User: A glutamine stands out on the target, a type I restriction-modification DNA specificity domain-containing protein from Eubacteriales, because both helices of my 66-residue minibinder meet over it.

The target sequence: MKLKEICILKSGFQGKTSEGNNFLQIRLKDVNKDGIIDYSKLESFNSEKLSEKYLLSKDDIILKAKSGDNTAAIIYKELKNTVATSHFIILTVKDKNILDPGYLAMYLNSEYAQQYLKKRAEGSVIPIIKIKALEEFNIKIIDLEKQKELSNIYKLMKKEKILLENLVKTRENQFKVYLRNILD

The starting binder: DEYDDLRNDVNENDDLETSPKKGLRYLKLLEDAYKGSPKMQEFYKKLRKYYEKEDKEQLKIYKKNQ

A model of the two together, with the target as the first chain:
Amino acid sequence: MKLKEICILKSGFQGKTSEGNNFLQIRLKDVNKDGIIDYSKLESFNSEKLSEKYLLSKDDIILKAKSGDNTAAIIYKELKNTVATSHFIILTVKDKNILDPGYLAMYLNSEYAQQYLKKRAEGSVIPIIKIKALEEFNIKIIDLEKQKELSNIYKLMKKEKILLENLVKTRENQFKVYLRNILD
Amino acid sequence: DEYDDLRNDVNENDDLETSPKKGLRYLKLLEDAYKGSPKMQEFYKKLRKYYEKEDKEQLKIYKKNQ
Repeated sequence: MKLKEICILKSGFQGKTSEGNNFLQIRLKDVNKDGIIDYSKLESFNSEKLSEKYLLSKDDIILKAKSGDNTAAIIYKELKNTVATSHFIILTVKDKNILDPGYLAMYLNSEYAQQYLKKRAEGSVIPIIKIKALEEFNIKIIDLEKQKELSNIYKLMKKEKILLENLVKTRENQFKVYLRNILD
Repeated sequence: DEYDDLRNDVNENDDLETSPKKGLRYLKLLEDAYKGSPKMQEFYKKLRKYYEKEDKEQLKIYKKNQ
């Protein structure tokens, strides 16, 4: 099934901004290579001309389109007045009874999808994925309950990775302090 | 999502009271994430109990040398 048949695809927000707190934006640096969004330090801004069509909702997927990597991230929670920058393509699933948003995010981050995107990237300095290229991508529609099972496993794997990385950091800090106490 | 807030949770300057508490919390979160998988849940529970014991001993040594 082509993504254009089951998703609405649009570019992220592009427009005039000023200093202020009315809106938040997700930038490339706010999304890591595992597709995890850091909501804690999103840039705030004002804009008089921001269309509601740019506002992100729960279960939207944002894909890095004007970037050295094409990582996808899913919006797991309700957001207020939050957009993605124009460096992203935003995907919204039309019918969640056919395609699970978590499955779509997982699928877009797969080696298969990433190879497709790399082949379709255009430009000399920073590769750009056009919406048309993403619309033509074929996603395999499997049983919905299996999609949800795989999506849950994928989410668990990402959660486990960040928790284990943090655990390693705490153990390194503890050894550093312990060693300092002995060698002083 | 809960893990979205964890990316910068560990500070390189955390001390021997703070770092162990964060580490034990991460192990408890891992244990809870595996409630549907008894083997993995038990693995993380055992690891958490082991670290809890080791961390108390390390903290005693550290405070004694202060």

How do they fit together?

Advisor: All structures and effects here are computed, with no binding measurements behind them. That glutamine is the target's Q174. The binder's helices lie along the helical stretch containing it, while the binder's N-terminal loop reaches the target's I36, D38 and Y76.

User: Before I order the binder mutation Q58G, does it hurt binding?

Advisor: Yes, predicted binding suffers badly. Q58, in the binder's second helix, hydrogen-bonds to the target's Q174, and the variant has no reliable docked position. Glycine removes that side chain and tends to loosen helices, so either effect could contribute.

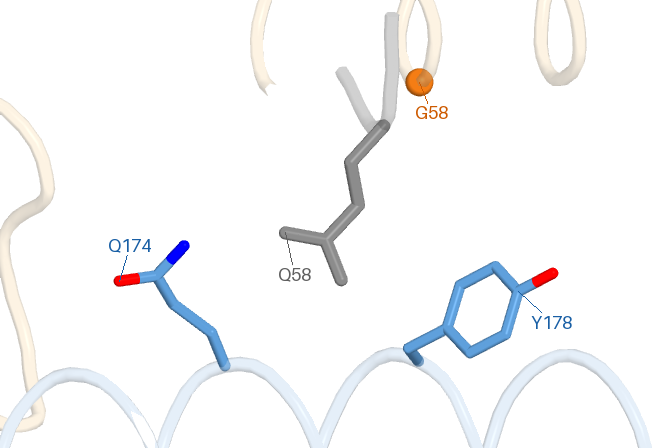
Q58G overlaid on the earlier pose near Q174 and Y178, with the old side chain gray, the new orange and target residues blue. In every panel, a dashed line is a polar contact in that particular model; a bond that most other predictions lack is treated as absent in the text.

User: Does the V10H/E12Q/K22R/Y51R variant lose affinity?

Advisor: Yes, it is predicted to lose a great deal. In the starting loop, V10 rests on the target's N166, K169 and T170, and E12 makes a backbone hydrogen bond to K176. In the helices, K22 grazes the target's T170, and Y51 lies against L167 and R171. The variant cannot be placed with confidence. An arginine facing R171 may be repelled, but this trial cannot single out one mutation.

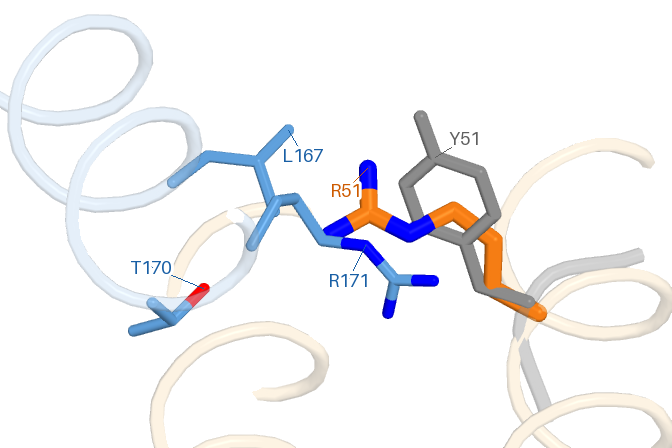
Y51R overlaid on the earlier pose near the target's L167, T170 and R171.

User: Determine whether binding rises after Y62T.

Advisor: No, predicted binding falls. Y62, late in the second helix, covers the target's V177 and N181. Threonine is probably too short to do the same, though the variant's placement is too uncertain to confirm this.

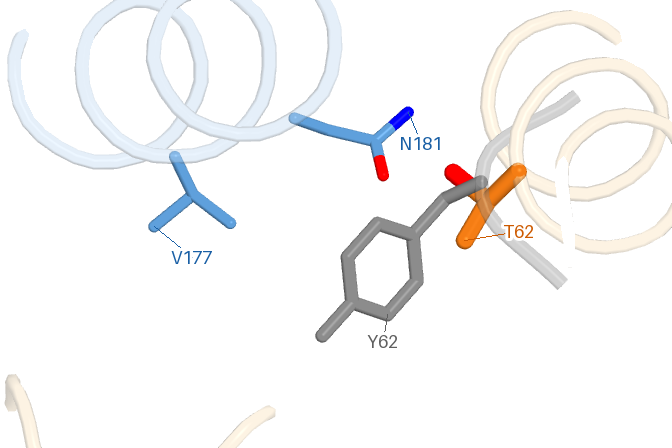
Y62T overlaid on the earlier pose near the target's V177 and N181.

User: Does Y3F/G23A/L27F/Y51R hurt binding?

Advisor: Yes, the model has it hurting severely. The binder's Y3 nestles against the target's I36, Y76 and K159. In the first helix, G23 skims L167 and T170, and L27 touches L167. No dependable complex emerges. Y51R again puts a positive charge by the target's R171, which makes it a suspect, although larger residues at 23 and 27 might also crowd the interface.

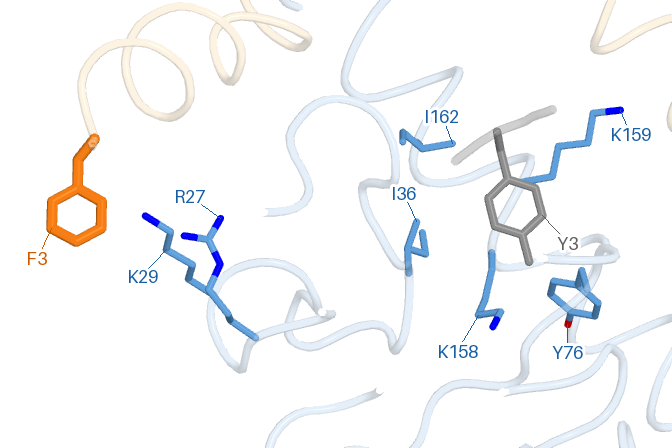
Y3F overlaid on the earlier pose near the target's I36, Y76, K158, K159 and I162.

User: Can you tell me whether L30Y improves affinity?

Advisor: No, predicted affinity drops sharply. L30, in the first helix, sits among the target's E160, L163 and L164. The variant finds no convincing pose, perhaps because tyrosine is too bulky for a spot that leucine already fills.

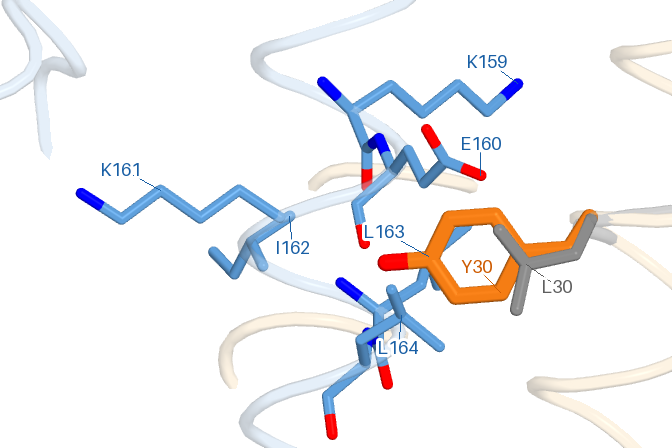
L30Y overlaid on the earlier pose near the target's E160, L163 and L164.

User: Before S19H goes on the order sheet, does it hurt binding?

Advisor: No, it is predicted to help. Serine in the first helix touches only the target's Q174, whereas histidine also reaches N173. A larger polar ring plausibly suits these amide side chains. The binder's D4 gains a salt bridge to the target's K77, and L16 and Y62 reach Y178, though D1 loses its bridge to K155, and N11 and E12 lose backbone hydrogen bonds. This becomes the best design so far.

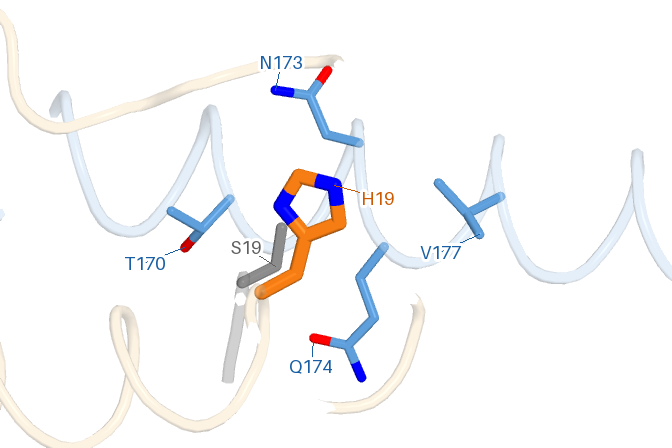
S19H beside the target's T170, N173, Q174 and V177.

User: With H19 in place, does L16D lose affinity?

Advisor: Yes, the predicted loss is large. L16, in the first helix, leans on the target's Y178, and the aspartate variant has no trustworthy pose. A short, charged side chain is probably a poor match for that aromatic surface.

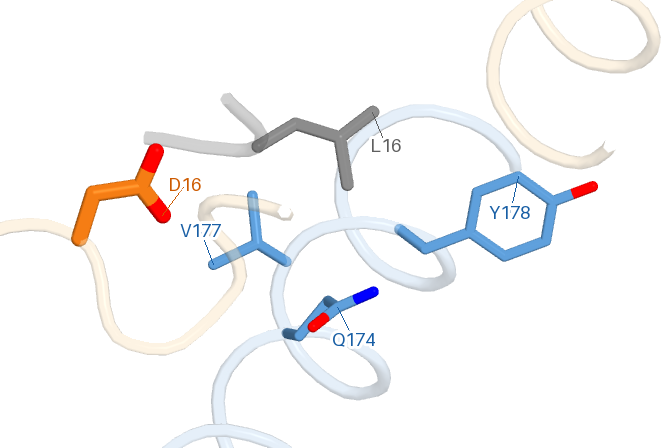
L16D overlaid on the earlier pose near the target's Q174, V177 and Y178.

User: Does binding rise after R7E?

Advisor: No, it falls steeply in the prediction. The loop residue R7 lies against the target's N32 and D38 and hydrogen-bonds to the backbone of I36. The variant cannot be docked reliably. Glutamate would bring a negative charge close to D38, so repulsion is a likely cause.

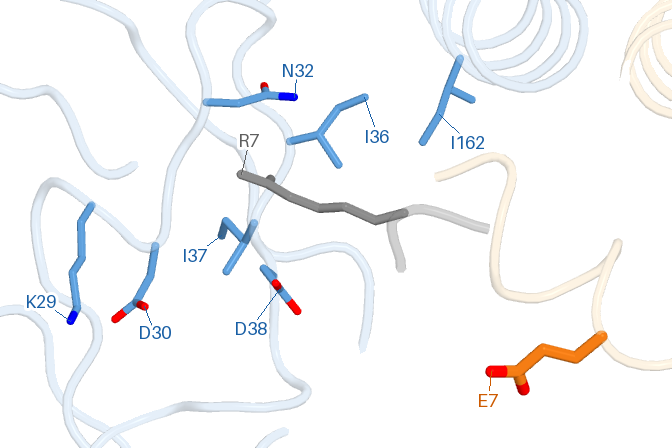
R7E overlaid on the earlier pose near the target's N32, I36 and D38.

User: Does E2I/Y3F/H19I/Q58F hurt binding?

Advisor: Yes, it hurts modelled binding. I2 finds the target's K155, where E2 has no steady partner. F3 keeps the tyrosine's packing and adds K158, but gives up a hydrogen bond to the K155 backbone. I19 adds the target's T170, and F58 presses on Q174 and Y178, which Q58 only brushes. Meanwhile, the binder's R7 and N8 lose hydrogen bonds to I36 and D38. The extra packing may not repay the lost polar contacts, but no single mutation can be blamed.

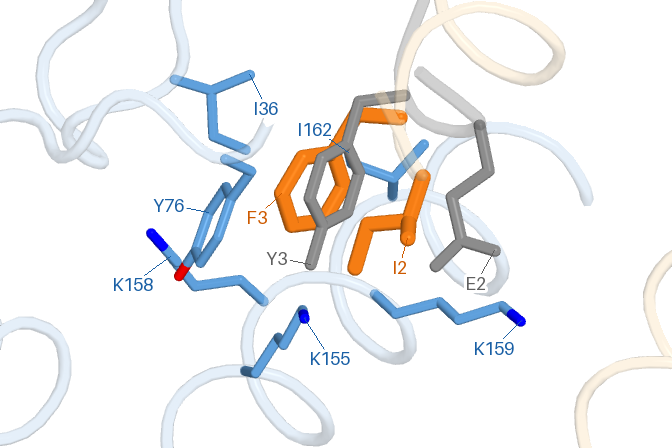
Y3F and E2I near the target's I36, Y76, K155, K158 and K159.

User: Would P20I improve affinity?

Advisor: Yes, predicted affinity improves. Both proline and isoleucine touch the target's Q174, so the direct contact explains little. Isoleucine restores a backbone NH and may let the first helix settle differently. The binder's L16 and Q58 now meet Q174 and Y26 reaches L167, while V10, Y51 and Y62 each give up some packing. The best design so far now carries S19H/P20I.

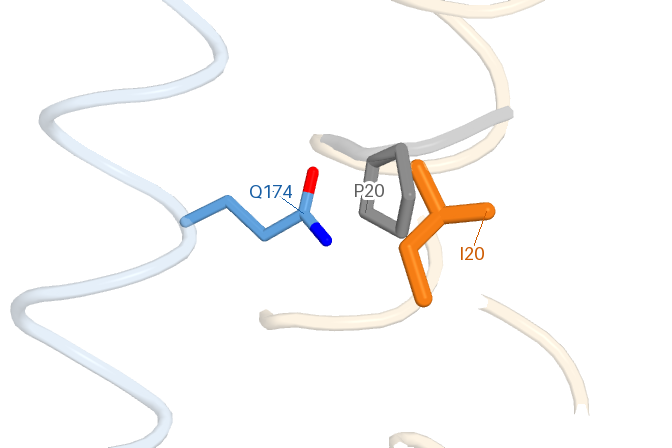
P20I beside the target's Q174.

User: Before I order I20N/K22H/Y26L/Y51W, does it hurt binding?

Advisor: Yes, computed binding suffers greatly. N20 trades packing on the target's Q174 for a hydrogen bond, and H22, like lysine, hardly reaches T170. W51 adds the target's L167 to R171, but L26 loses the tyrosine's contact with L163. The binder's loop also loses its links to K77 and D30. Less cover on L163 may matter, though the mutations are not tested separately.

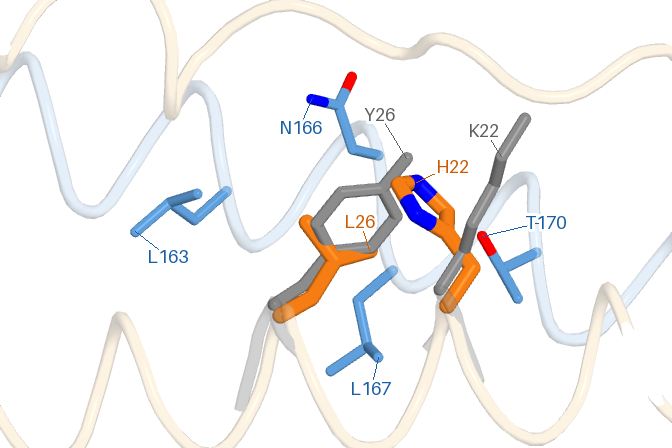
Y26L and K22H near the target's L163, N166, L167 and T170.

User: Does Y3F on its own lose affinity?

Advisor: No, it gains predicted affinity. In the best design so far, Y3 touches only the target's K159, while F3 contacts I36, Y76, K155, K158 and K159. Without the hydroxyl, the ring seems to settle better among hydrophobic groups and the carbon stems of the lysines. Y3F is carried forward. Its earlier combinations probably suffer from their other mutations, though they also lack I20.

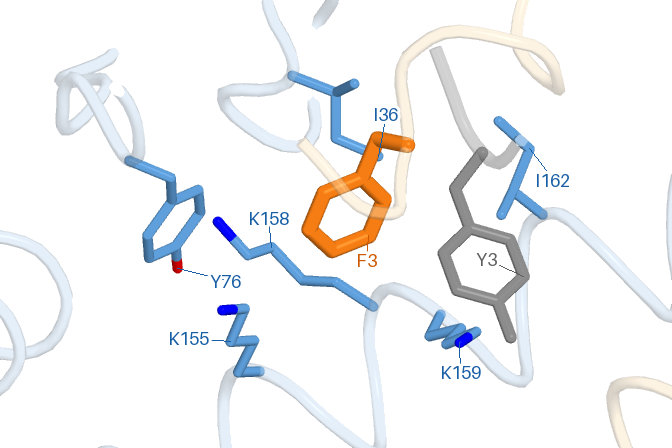
Y3F among the target's I36, Y76, K155, K158 and K159.

User: Determine whether binding rises after F3I.

Advisor: No, it is predicted to fall. Isoleucine keeps most of the ring's partners but loses the target's K155, and the binder's D1 and E2 lose packing too. A flat ring probably fills this hollow better than a smaller, branched chain, so F3 stays.

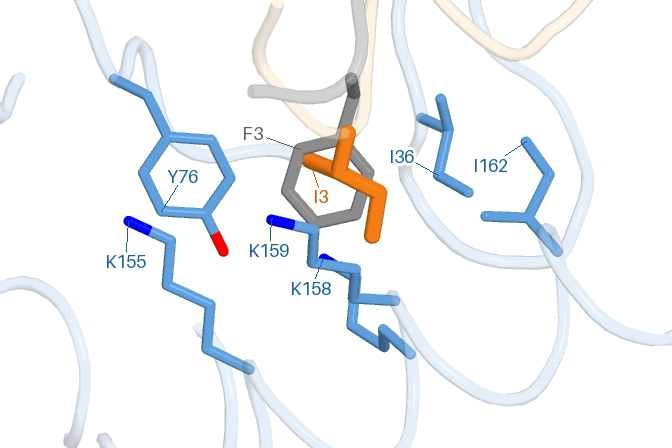
F3I among the target's I36, Y76, K155, K158 and K159.

User: Does I61T hurt binding?

Advisor: No, predicted binding is essentially unchanged. Either residue in the second helix touches the target's Y178, perhaps because threonine retains a branched shape and a methyl group. The best design so far keeps I61.

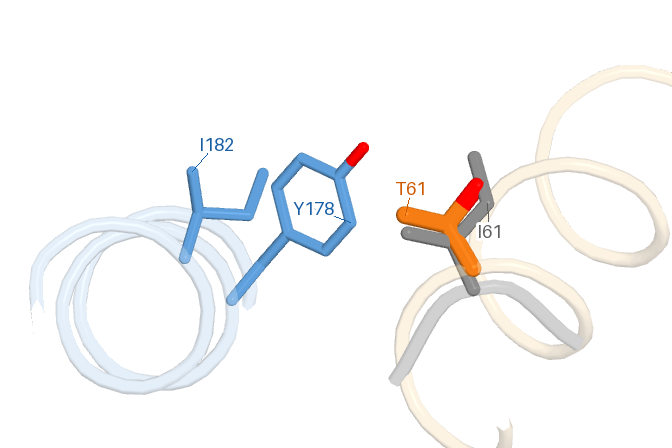
I61T near the target's Y178 and I182.

User: Can you tell me whether K21R improves affinity?

Advisor: No, modelled affinity is steady. Neither residue at this first-helix position has a lasting target contact, and the charge is the same. K21 stays.

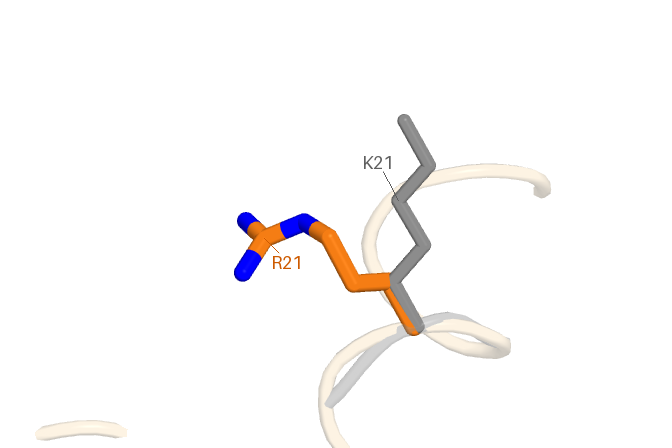
K21R, with no target residue close enough to be drawn.

User: Before R7L/N11D/L16F/I61T goes on the order sheet, does it hurt binding?

Advisor: No, the prediction is that it helps, and all these mutations are kept. L7 holds the target's I36 and D38 but drops I162, which the binder's F3 picks up. Position 7 therefore does not seem to need a positive charge, consistent with R7E suffering from its acid. D11, like asparagine, only grazes the target's N173. F16 adds V177 to Q174 and Y178, T61 adds I182, and the binder's N8 gains a hydrogen bond to S40. I61T is neutral alone, and the gain cannot be assigned to any one mutation.

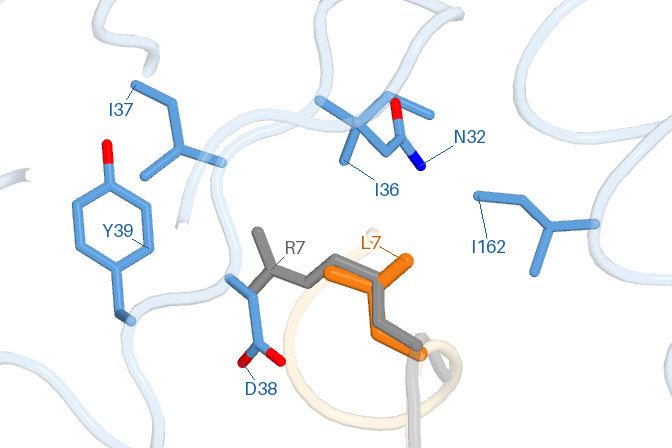
R7L near the target's N32, I36, D38 and I162.

User: Which design comes out best overall?

Advisor: The one carrying Y3F/R7L/N11D/L16F/S19H/P20I/I61T, which has a confidently modelled interface and far better predicted binding than the start.

Its sequence: DEFDDLLNDVDENDDFETHIKKGLRYLKLLEDAYKGSPKMQEFYKKLRKYYEKEDKEQLKTYKKNQ

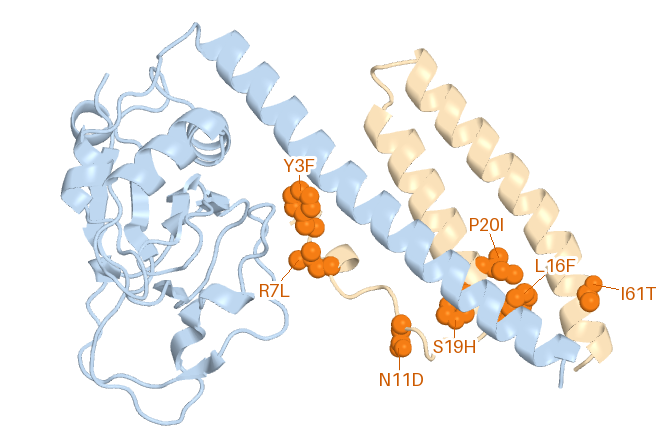
The whole final complex, with the target pale blue, the binder pale orange and side chains that differ from the start as orange spheres.

User: What does this target want from a binder?

Advisor: The predictions favor phenylalanine at binder position 3, between the target's I36, Y76 and lysines, and a hydrophobic residue at 16 against V177 and Y178. Around the target's Q174, they favor histidine at 19, isoleucine at 20 and glutamine at 58. Leucine at 30 and tyrosine at 62 are worth keeping, and so, on weaker evidence, are the tyrosines at 26 and 51 that flank the target's L167. Positions 21 and 61 tolerate the changes tried.

They disfavor acids at binder positions 7 and 16, tyrosine at 30, isoleucine at 3, glycine at 58 and threonine at 62. Arginine at 51, facing the target's R171, also looks risky, though it appears only in combinations.